The target is a nucleoside 2-deoxyribosyltransferase-like protein from Paenibacillus.

Target sequence: MLSVIVLGFRMEDVVNIPEIAWAFPDTSASSSLSGREYALIVDKMVDQADVVLVNLQRTGFSCTEVVVMHQAFKQHKFILGVGVQASEPLIDSFVSKQVVELSSAIQHMQKHYMLISQS

Starting nanobody, numbered sequentially along the chain: QVQLQESGGGLVQPGGSLRLSCAASGRIFYINLVSWFRQAPGKEREFVAVAMLSFGITFYADSVQGRFTVSRDDAKNTVYLQMNSLKPEDTAVYYCAIEVIDPGGDGTLYWGQGTQVTVSS

Here is the predicted structure of the unmutated complex.
């Protein structure tokens, strides 16, 4: 099971793949939790993640998204970016690999999962 | 529309166990978060547990850590709260809340009606 945090893609943009568990940290879920409780969940989410999938073809990132990317970067997690974000060098510096489009990112993740299972 | 049906509450002696159920029905695209809250008479609703079960993440209030366990049955869209070693201070109305992600990526939080748990001799 590959655990993937999704930043900046809608659920309909990511195909339901049985081998991938998806997490969406930047939602309205915090309306039922205190900010501290939600921050602890985000921290655990990054700890469990294998990949952070990020849409770079955007004009801005939320505080939650930047925190997730920074924490994942510090933990040496694989951060897979879709597109190029030339106007935000710090964000680009967190990214482990960039691909042109989402389908290429999904293919890369499936290929990595298959290589692990074929050991 | 998602509807939540809670069950499993009741009267139990101190040290006893109960399992609460929260059955979800309707159009359920993707469950992101599951949580349990409780409210004792004259008090504010308090956090009990939260889970992102697809990631194997659970987090509990200090007062219930080690006694309560969240789980789910994906085949039935049902979430459980297993409550062991119950204490009189656990007496409250228990609510489940489920965040469902719609196709557009927004989460909607749905609440159950609540189920009464009474721990008394």
């Amino acid at each position: 099971m590959l655990s993937v945090i999704v930043l900046g893609f809608r659920m309909e943009d990511v195909v339901n793949i049985p081998e991938i568990a998806w997490a969406f940290p930047d939602t309205s879920a915090s309306s039922s939790l205190s900010g501290r409780e939600y921050a602890l969940i985000v921290d655990k989410m990054v700890d469990q993640a294998d990949v952070v999938l990020v849409n770079l073809q955007r004009t801005g990132f939320s505080c939650t998204e930047v925190v997730v990317m920074h924490q994942a970067f510090k933990q040496h997690k694989f951060i897979l970016g879709v597109g190029v974000q030339a106007s935000e060098p710090l964000i680009d510096s967190f990214v482990s690999k960039q691909v042109v489009e989402l389908s290429s990112a999904i293919q890369h993740m499936q290929k990595h999962y298959m290589l692990i299972s074929q050991s | 529309q998602v509807q939540l049906q809670e069950s499993g509450g009741g009267l139990v002696q101190p040290g006893g166990s109960l399992r609460l159920s929260c059955a979800a029905s309707g159009r359920i695209f993707y469950i992101n978060l599951v949580s349990w809250f409780r409210q004792a008479p004259g008090k504010e609703r308090e956090f009990v547990a939260v889970a992102m079960l697809s990631f194997g993440i659970t987090f509990y209030a200090d007062s219930v850590q080690g006694r309560f366990t969240v789980s789910r049955d994906d085949a039935k869209n049902t979430v459980y709260l297993q409550m062991n070693s119950l204490k009189p201070e656990d007496t409250a109305v228990y609510y489940c809340a489920i965040e469902v992600i719609d196709p557009g990526g927004d989460g909607t939080l749905y609440w159950g009606q609540g189920t009464q748990v009474t721990v008394s001799s």

All structures and effects on binding here are a model's predictions, not measurements.

The first candidate was Y30F+T58E. Binder Y30, in CDR1, lay against target M11, W22 and F24 and hydrogen-bonded to the W22 backbone, while binder T58, in CDR2, only grazed target K44. Next to the starting design, the variant was predicted to bind about equally well. F30 kept the packing without the hydrogen bond, and E58 remained peripheral, so the ring probably mattered more than its hydroxyl. The start remained the running best.

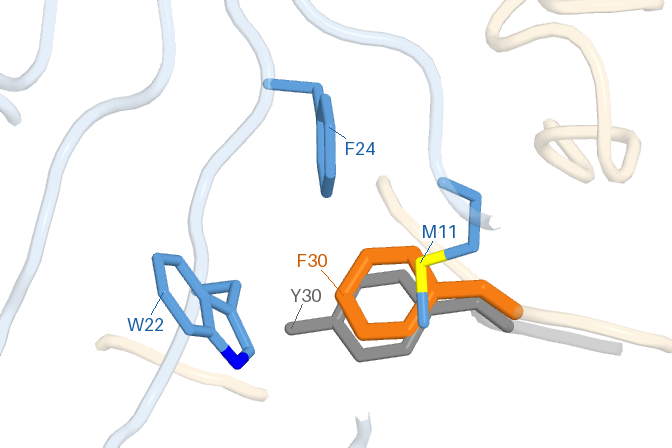
Y30F beside target M11, W22 and F24, with the old side chain gray, the new one orange and target residues blue. Here and below, any dashes link polar atoms that lie close in one sampled model; the text counts only contacts that most of the models share.

G107Y replaced a CDR3 glycine that brushed target S28. Once it was made, the modelled interaction was essentially preserved. Y107 reached target D26, but binder Y30 lost its packing on target W22 and F24, and binder N32 its hydrogen bond to F24. Gain and losses may have cancelled, and the substitution was dropped.

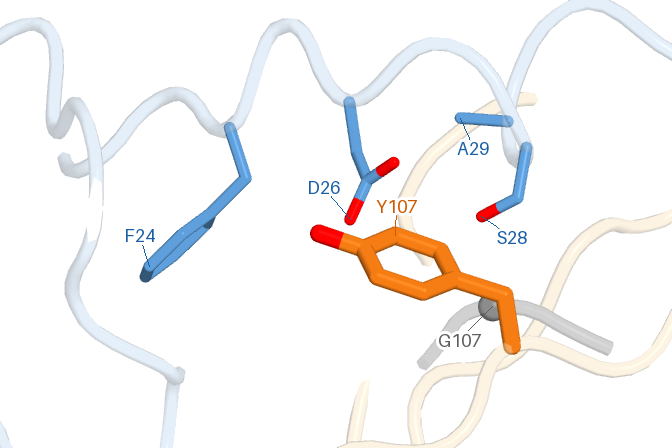
G107Y with target F24, D26, S28 and A29.

T58E+G105S revisited the position near target K44 and changed a CDR3 glycine at the fringe of target R10 and M11. Modelled in complex, this candidate seemed no different as a binder. E58 and S105 merely skimmed K44 and R10, respectively, and a new hydrogen bond from the binder's G104 backbone to target E12 brought no evident benefit. Neither substitution was kept.

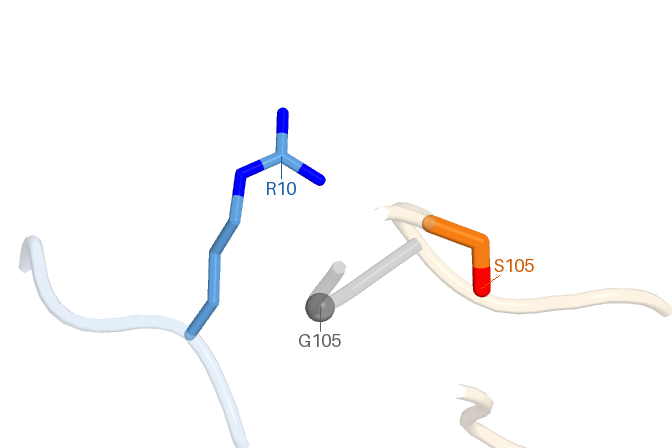
G105S near target R10, with the old binder overlaid on the new pose.

G105L put a larger, hydrophobic residue at that same fringe. It presumably left the binder on par with the running best. L105 found no lasting contact, though the bond from binder G104 to target E12 reappeared. A side chain here seemed to have little to grip, and glycine stayed.

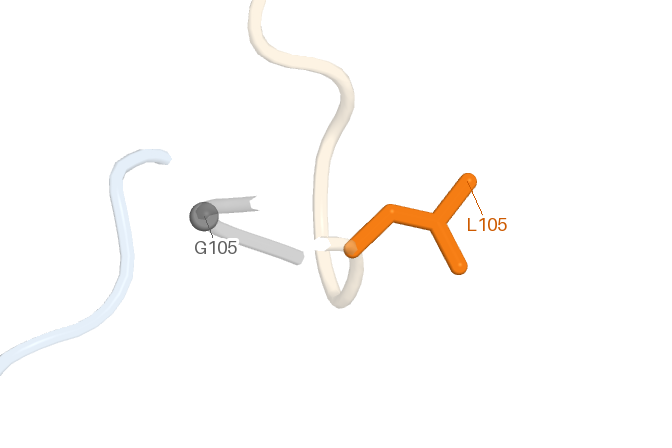
G105L, with the old binder overlaid on the new pose and no target residue near enough to draw.

Next came E99L+G104S, both in CDR3. Binder E99 hydrogen-bonded to target T27 and the A29 backbone and rested against A29, while binder G104 lay just within reach of target R10 and E12. Next to the running best, the variant was predicted to bind far worse and was discarded. The model could not place it reliably. Leucine's side chain cannot hydrogen-bond to a polar loop, which made E99L the likelier cause, though it was not tested alone.

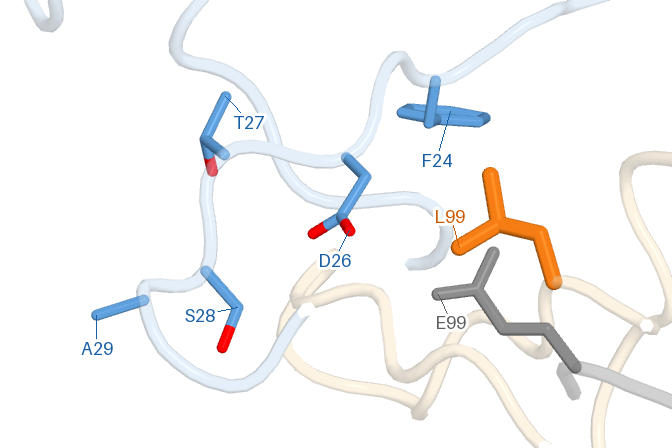
E99L with target F24, D26, T27, S28 and A29.

F55I+F59Y changed a pair of CDR2 aromatics. Binder F55 nestled among target S3, V4, I5, A21, W22, A23, M45 and A49, and binder F59 covered target L40 and I41. With these substitutions, the computed interaction was undermined, and they were set aside. I55 retained only S3, A21, A23 and M45, Y59 traded I41 for K44, and binder Y30 lost its packing on target W22. Isoleucine probably underfilled the pocket between the target's strands and helix, although the tyrosine may have contributed.

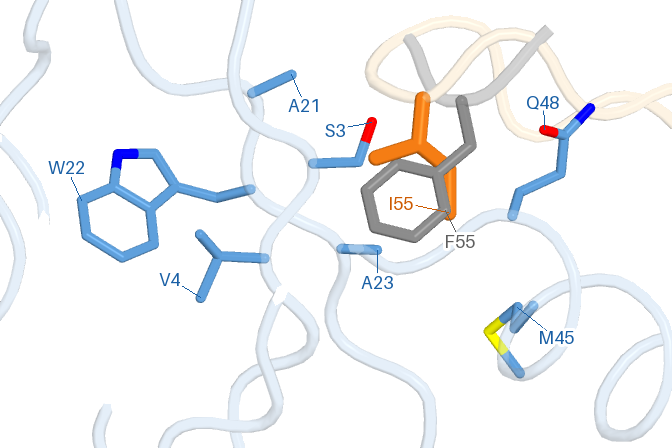
F55I with target S3, V4, A21, W22, A23, M45 and Q48.

In F29V+N32W, both in CDR1, binder F29 had no persistent target contact, whereas binder N32 hydrogen-bonded to the target's F24 backbone. The modelled variant was seemingly no stronger or weaker. V29 stayed uninvolved, and W32 exchanged the hydrogen bond for packing on F24 and M45. Binder W111 gained target S32, but binder V50 and M52 lost target L33 and A23, respectively. The bulky ring apparently redistributed contacts without net gain, and the pair was not kept.

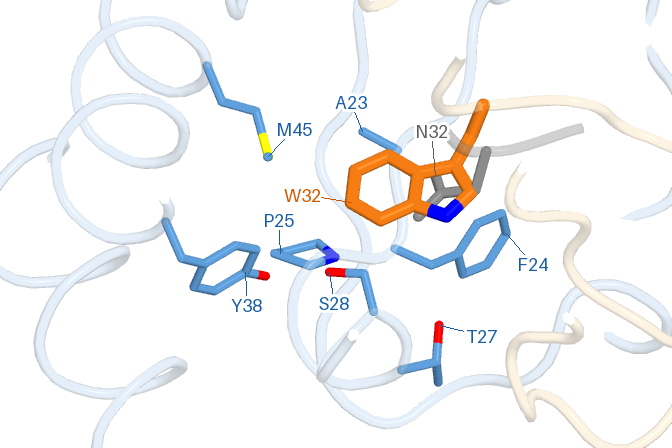
N32W among target residues including F24, T27, Y38 and M45.

I57V+P103S altered CDR2 residue I57, which rested on target K44, M45 and Q48, and CDR3 residue P103, whose backbone hydrogen-bonded to that of target E12. The pair presumably left binding level with the running best. V57 touched I41 in place of M45, S103 only grazed E12, and binder E99 gained packing on target T27. A smaller hydrophobic residue evidently could still cover the helix, but neither substitution was adopted.

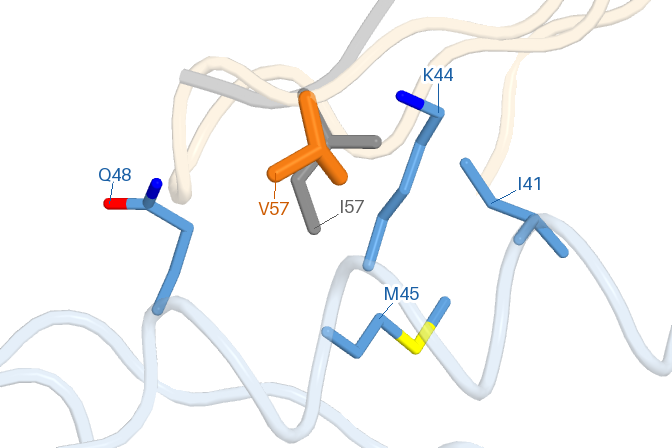
I57V against target I41, K44, M45 and Q48.

G104D introduced an acid where the binder's glycine skirted target R10 and E12. Next to the running best, the variant was expected to bind equally well. D104 hydrogen-bonded to R10 through its own backbone, so the added charge seemed to contribute little despite the nearby arginine. Glycine was retained.

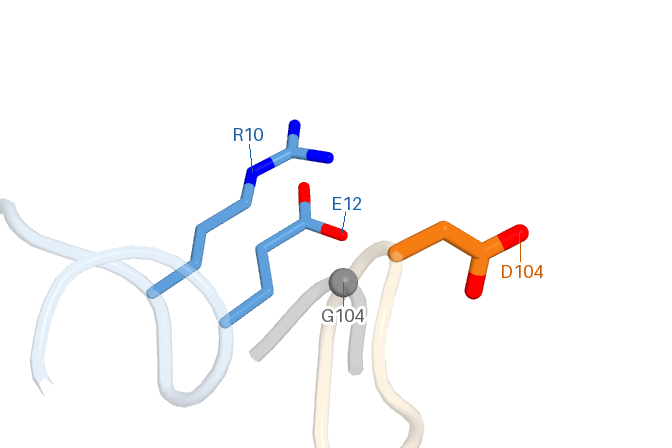
G104D near target R10 and E12.

I57L+G105A again varied the binder residue on target K44, M45 and Q48 and the glycine near target R10 and M11. With both in place, the predicted interaction held about steady. L57 kept K44 and M45, binder F55 picked up Q48, and A105 made no stable contact. Binder G104 bonded to target E12, while binder Y30 lost packing on target W22. Position 57 seemed tolerant of different aliphatic shapes, and the running best was unchanged.

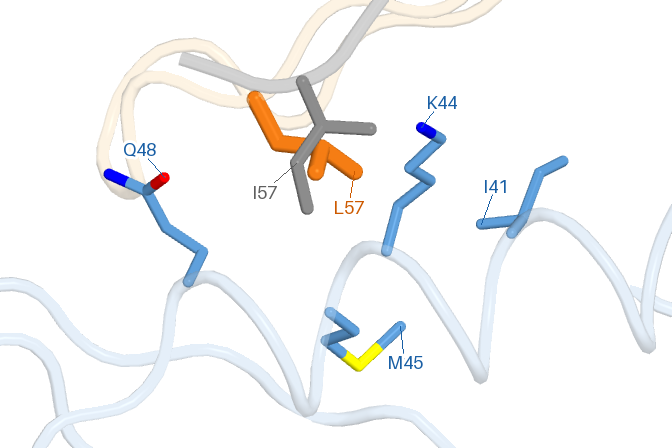
I57L against target I41, K44, M45 and Q48.

Y30F+F55V combined changes to the binder's tyrosine on target M11, W22 and F24 and its phenylalanine in the pocket around target A21, A23 and M45. In the model, this variant was seemingly a weaker binder, and it was rejected. Its pose was too uncertain to yield contacts. Since Y30F had been tolerated earlier, and both candidates that shrank F55 had fared worse, loss of that ring was the likely cause.

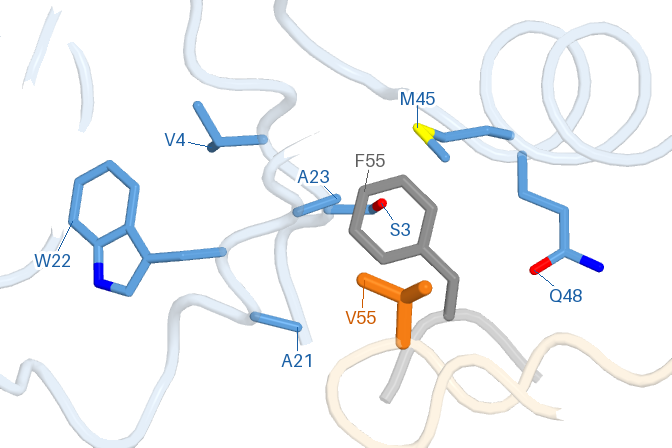
F55V with target S3, V4, A21, W22, A23, M45 and Q48.

Y30F+I57G paired the same CDR1 substitution with removal of the binder side chain lying on target K44, M45 and Q48. It presumably made the binder far inferior to the running best, and it too was dropped. No trustworthy pose emerged. Valine and leucine had both served at 57, so glycine probably stripped away needed hydrophobic cover, and it may also have loosened CDR2.

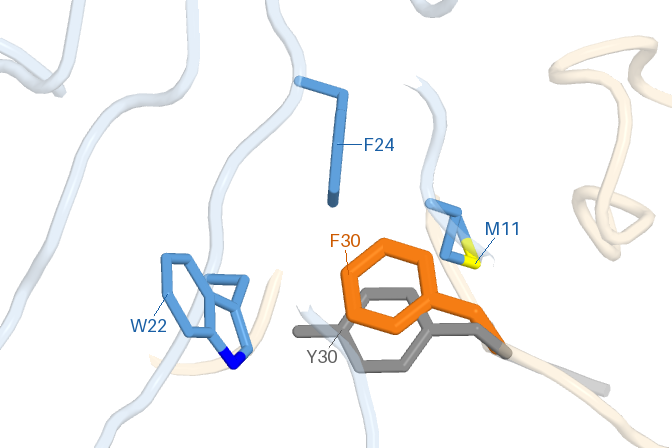
Y30F with target M11, W22 and F24.

N32Q+G107A lengthened the binder amide that bonded to the target's F24 backbone and added a methyl group to the glycine near target S28. Next to the running best, the variant was predicted to bind better, and it took over that role. Q32 kept the hydrogen bond and also packed against F24, while A107 lightly touched target T27 and A29. Binder P103 gained a backbone hydrogen bond with target M11, though binder Y30 lost F24. Glutamine may have combined what asparagine and tryptophan had offered separately, and alanine may have steadied CDR3, but their shares could not be separated.

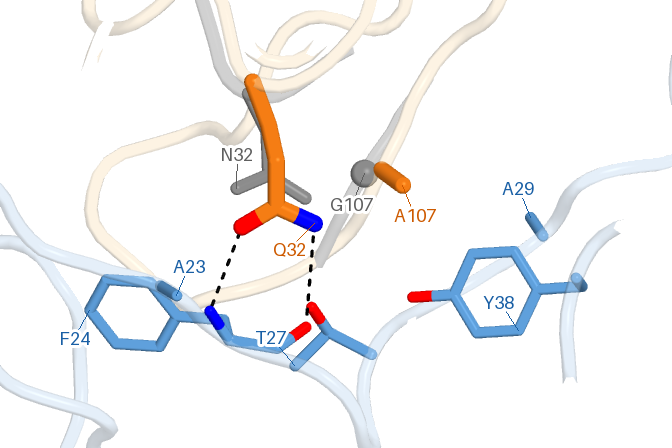
N32Q+G107A with target A23, F24, T27, A29 and Y38.

On this new background came P103E+G104Y. Binder P103 made backbone hydrogen bonds with target M11 and E12 and packed on E12, and binder G104 brushed target R10. After both substitutions, the modelled interaction was about as strong as before. E103 scarcely reached E12, Y104 bonded to R10 through its backbone, and binder Y30 lost packing on target W22. This stretch of CDR3 again seemed to have interchangeable ways of meeting the target, and the pair was left behind.

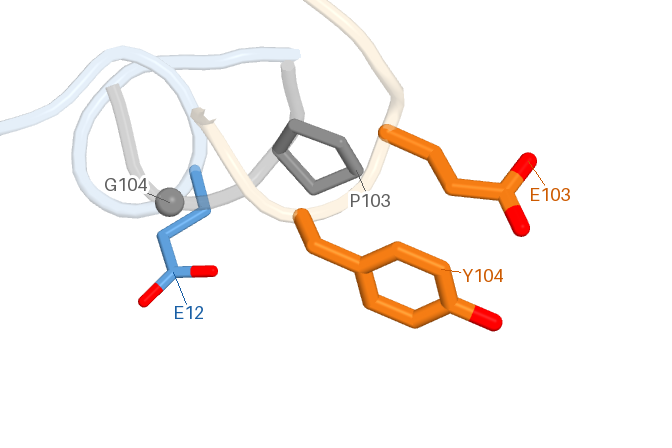
P103E+G104Y near target E12, with the old binder overlaid on the new pose.

F59I+L109I changed binder F59, by then resting on target L40, I41 and K44, and CDR3 residue L109, which lay on target S32. Modelled with the target, the variant was seemingly a stronger binder and became the running best. I59 kept the same partners, and I109 shifted to target S30 and S31. Binder I57 gained target I41, while binder I101 lost target M11. The compact isoleucines may have fitted the helix and serine-rich loop more closely, but neither was tested alone.

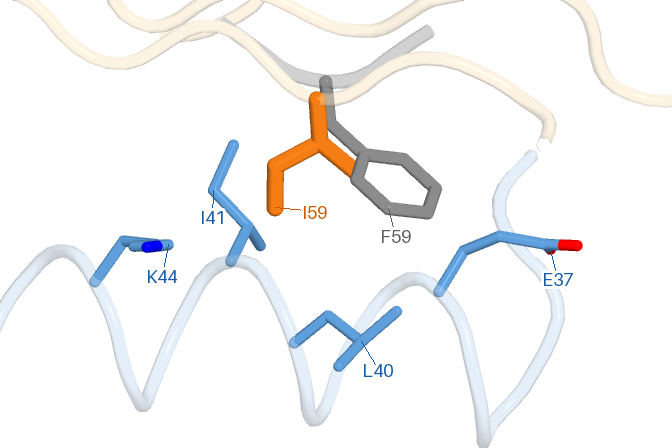
F59I with target E37, L40, I41 and K44.

L33F+A51P enlarged binder L33, a CDR1 residue then packed on target I41, and placed proline at binder A51, in CDR2, which only skimmed I41. Together they presumably left the binder far inferior to the running best, and they were discarded. F33 touched target I41 and M45, and P51 had no lasting contact. Binder I57 lost I41, and binder I109 lost target S31. These modest shifts did not explain so large a drop, though the ring may have crowded the interface or proline strained the backbone.

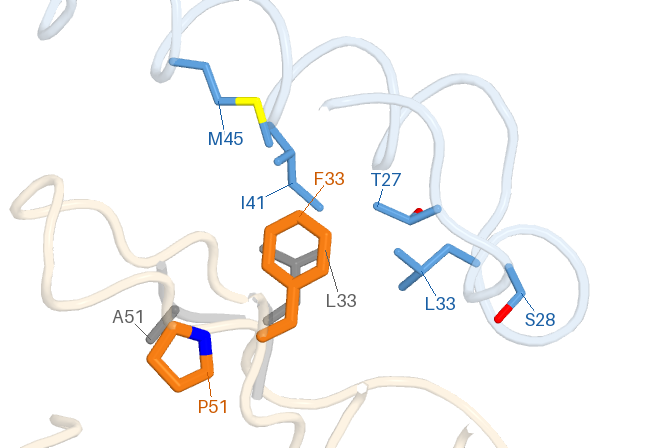
L33F+A51P with target T27, S28, L33, I41 and M45.

E99Q exchanged the binder's acid for an amide at a position that, in the running best, now only brushed target T27 and S31. Next to that design, the variant was predicted to bind better, and it was kept. Q99 hydrogen-bonded to T27 and to the backbones of target T27 and S30, and packed against S30 and S31. Binder Q32 also gained a bond to T27, and binder I109 added target S32. This gain belonged to one substitution. Unlike glutamate or leucine, glutamine's side chain can both donate and accept hydrogen bonds, which probably suited this loop's hydroxyls and exposed backbone.

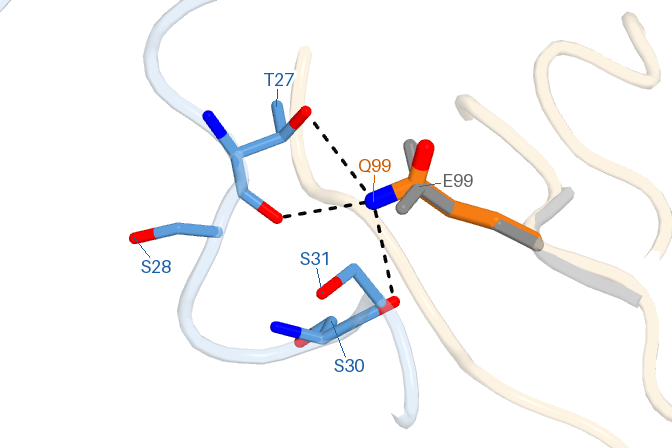
E99Q with target T27, S28, S30 and S31.

The best design overall carried N32Q+F59I+E99Q+G107A+L109I. It was predicted to bind far better than the start, with a confidently modelled interface.

Final sequence: QVQLQESGGGLVQPGGSLRLSCAASGRIFYIQLVSWFRQAPGKEREFVAVAMLSFGITIYADSVQGRFTVSRDDAKNTVYLQMNSLKPEDTAVYYCAIQVIDPGGDATIYWGQGTQVTVSS

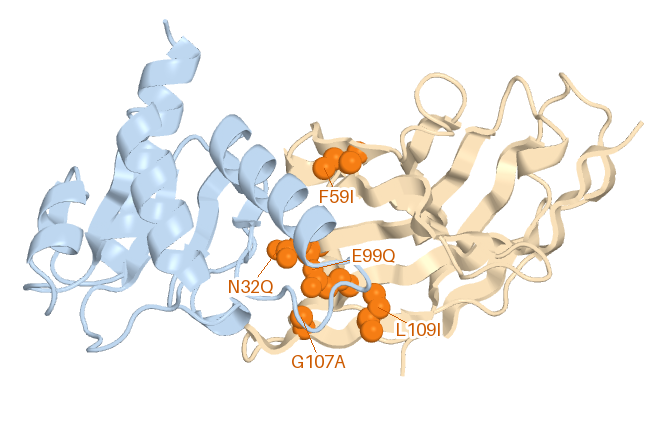
The final complex, with the target pale blue, the binder pale orange and side chains that differ from the start shown as orange spheres.

For this target, the predictions favor a hydrophobic core bordered by neutral hydrogen-bonding groups. Binder position 55 appears to need a large ring, such as phenylalanine, in the pocket around target A21, W22, A23 and M45. The target helix from L40 to Q48 suits aliphatic residues: isoleucine, valine or leucine at binder 57 and isoleucine at 59, supported by binder L33, V50 and M52. Binder framework residues F37, F47 and W111 extend the cover over target S32, L33 and E37.

Along the target loop from F24 to S32, the predictions favor glutamine at binder 99 most clearly, together with glutamine at 32, alanine at 107 and isoleucine at 109, each of which arrived as part of a pair. Either tyrosine or phenylalanine seems adequate at binder 30, beside target M11, while varying binder 29, 58 and 103 to 105 offered no evident gain. The computed losses all came from paired substitutions, but they argue against shrinking binder F55, putting glycine at 57 or leucine at 99, and combining phenylalanine at 33 with proline at 51.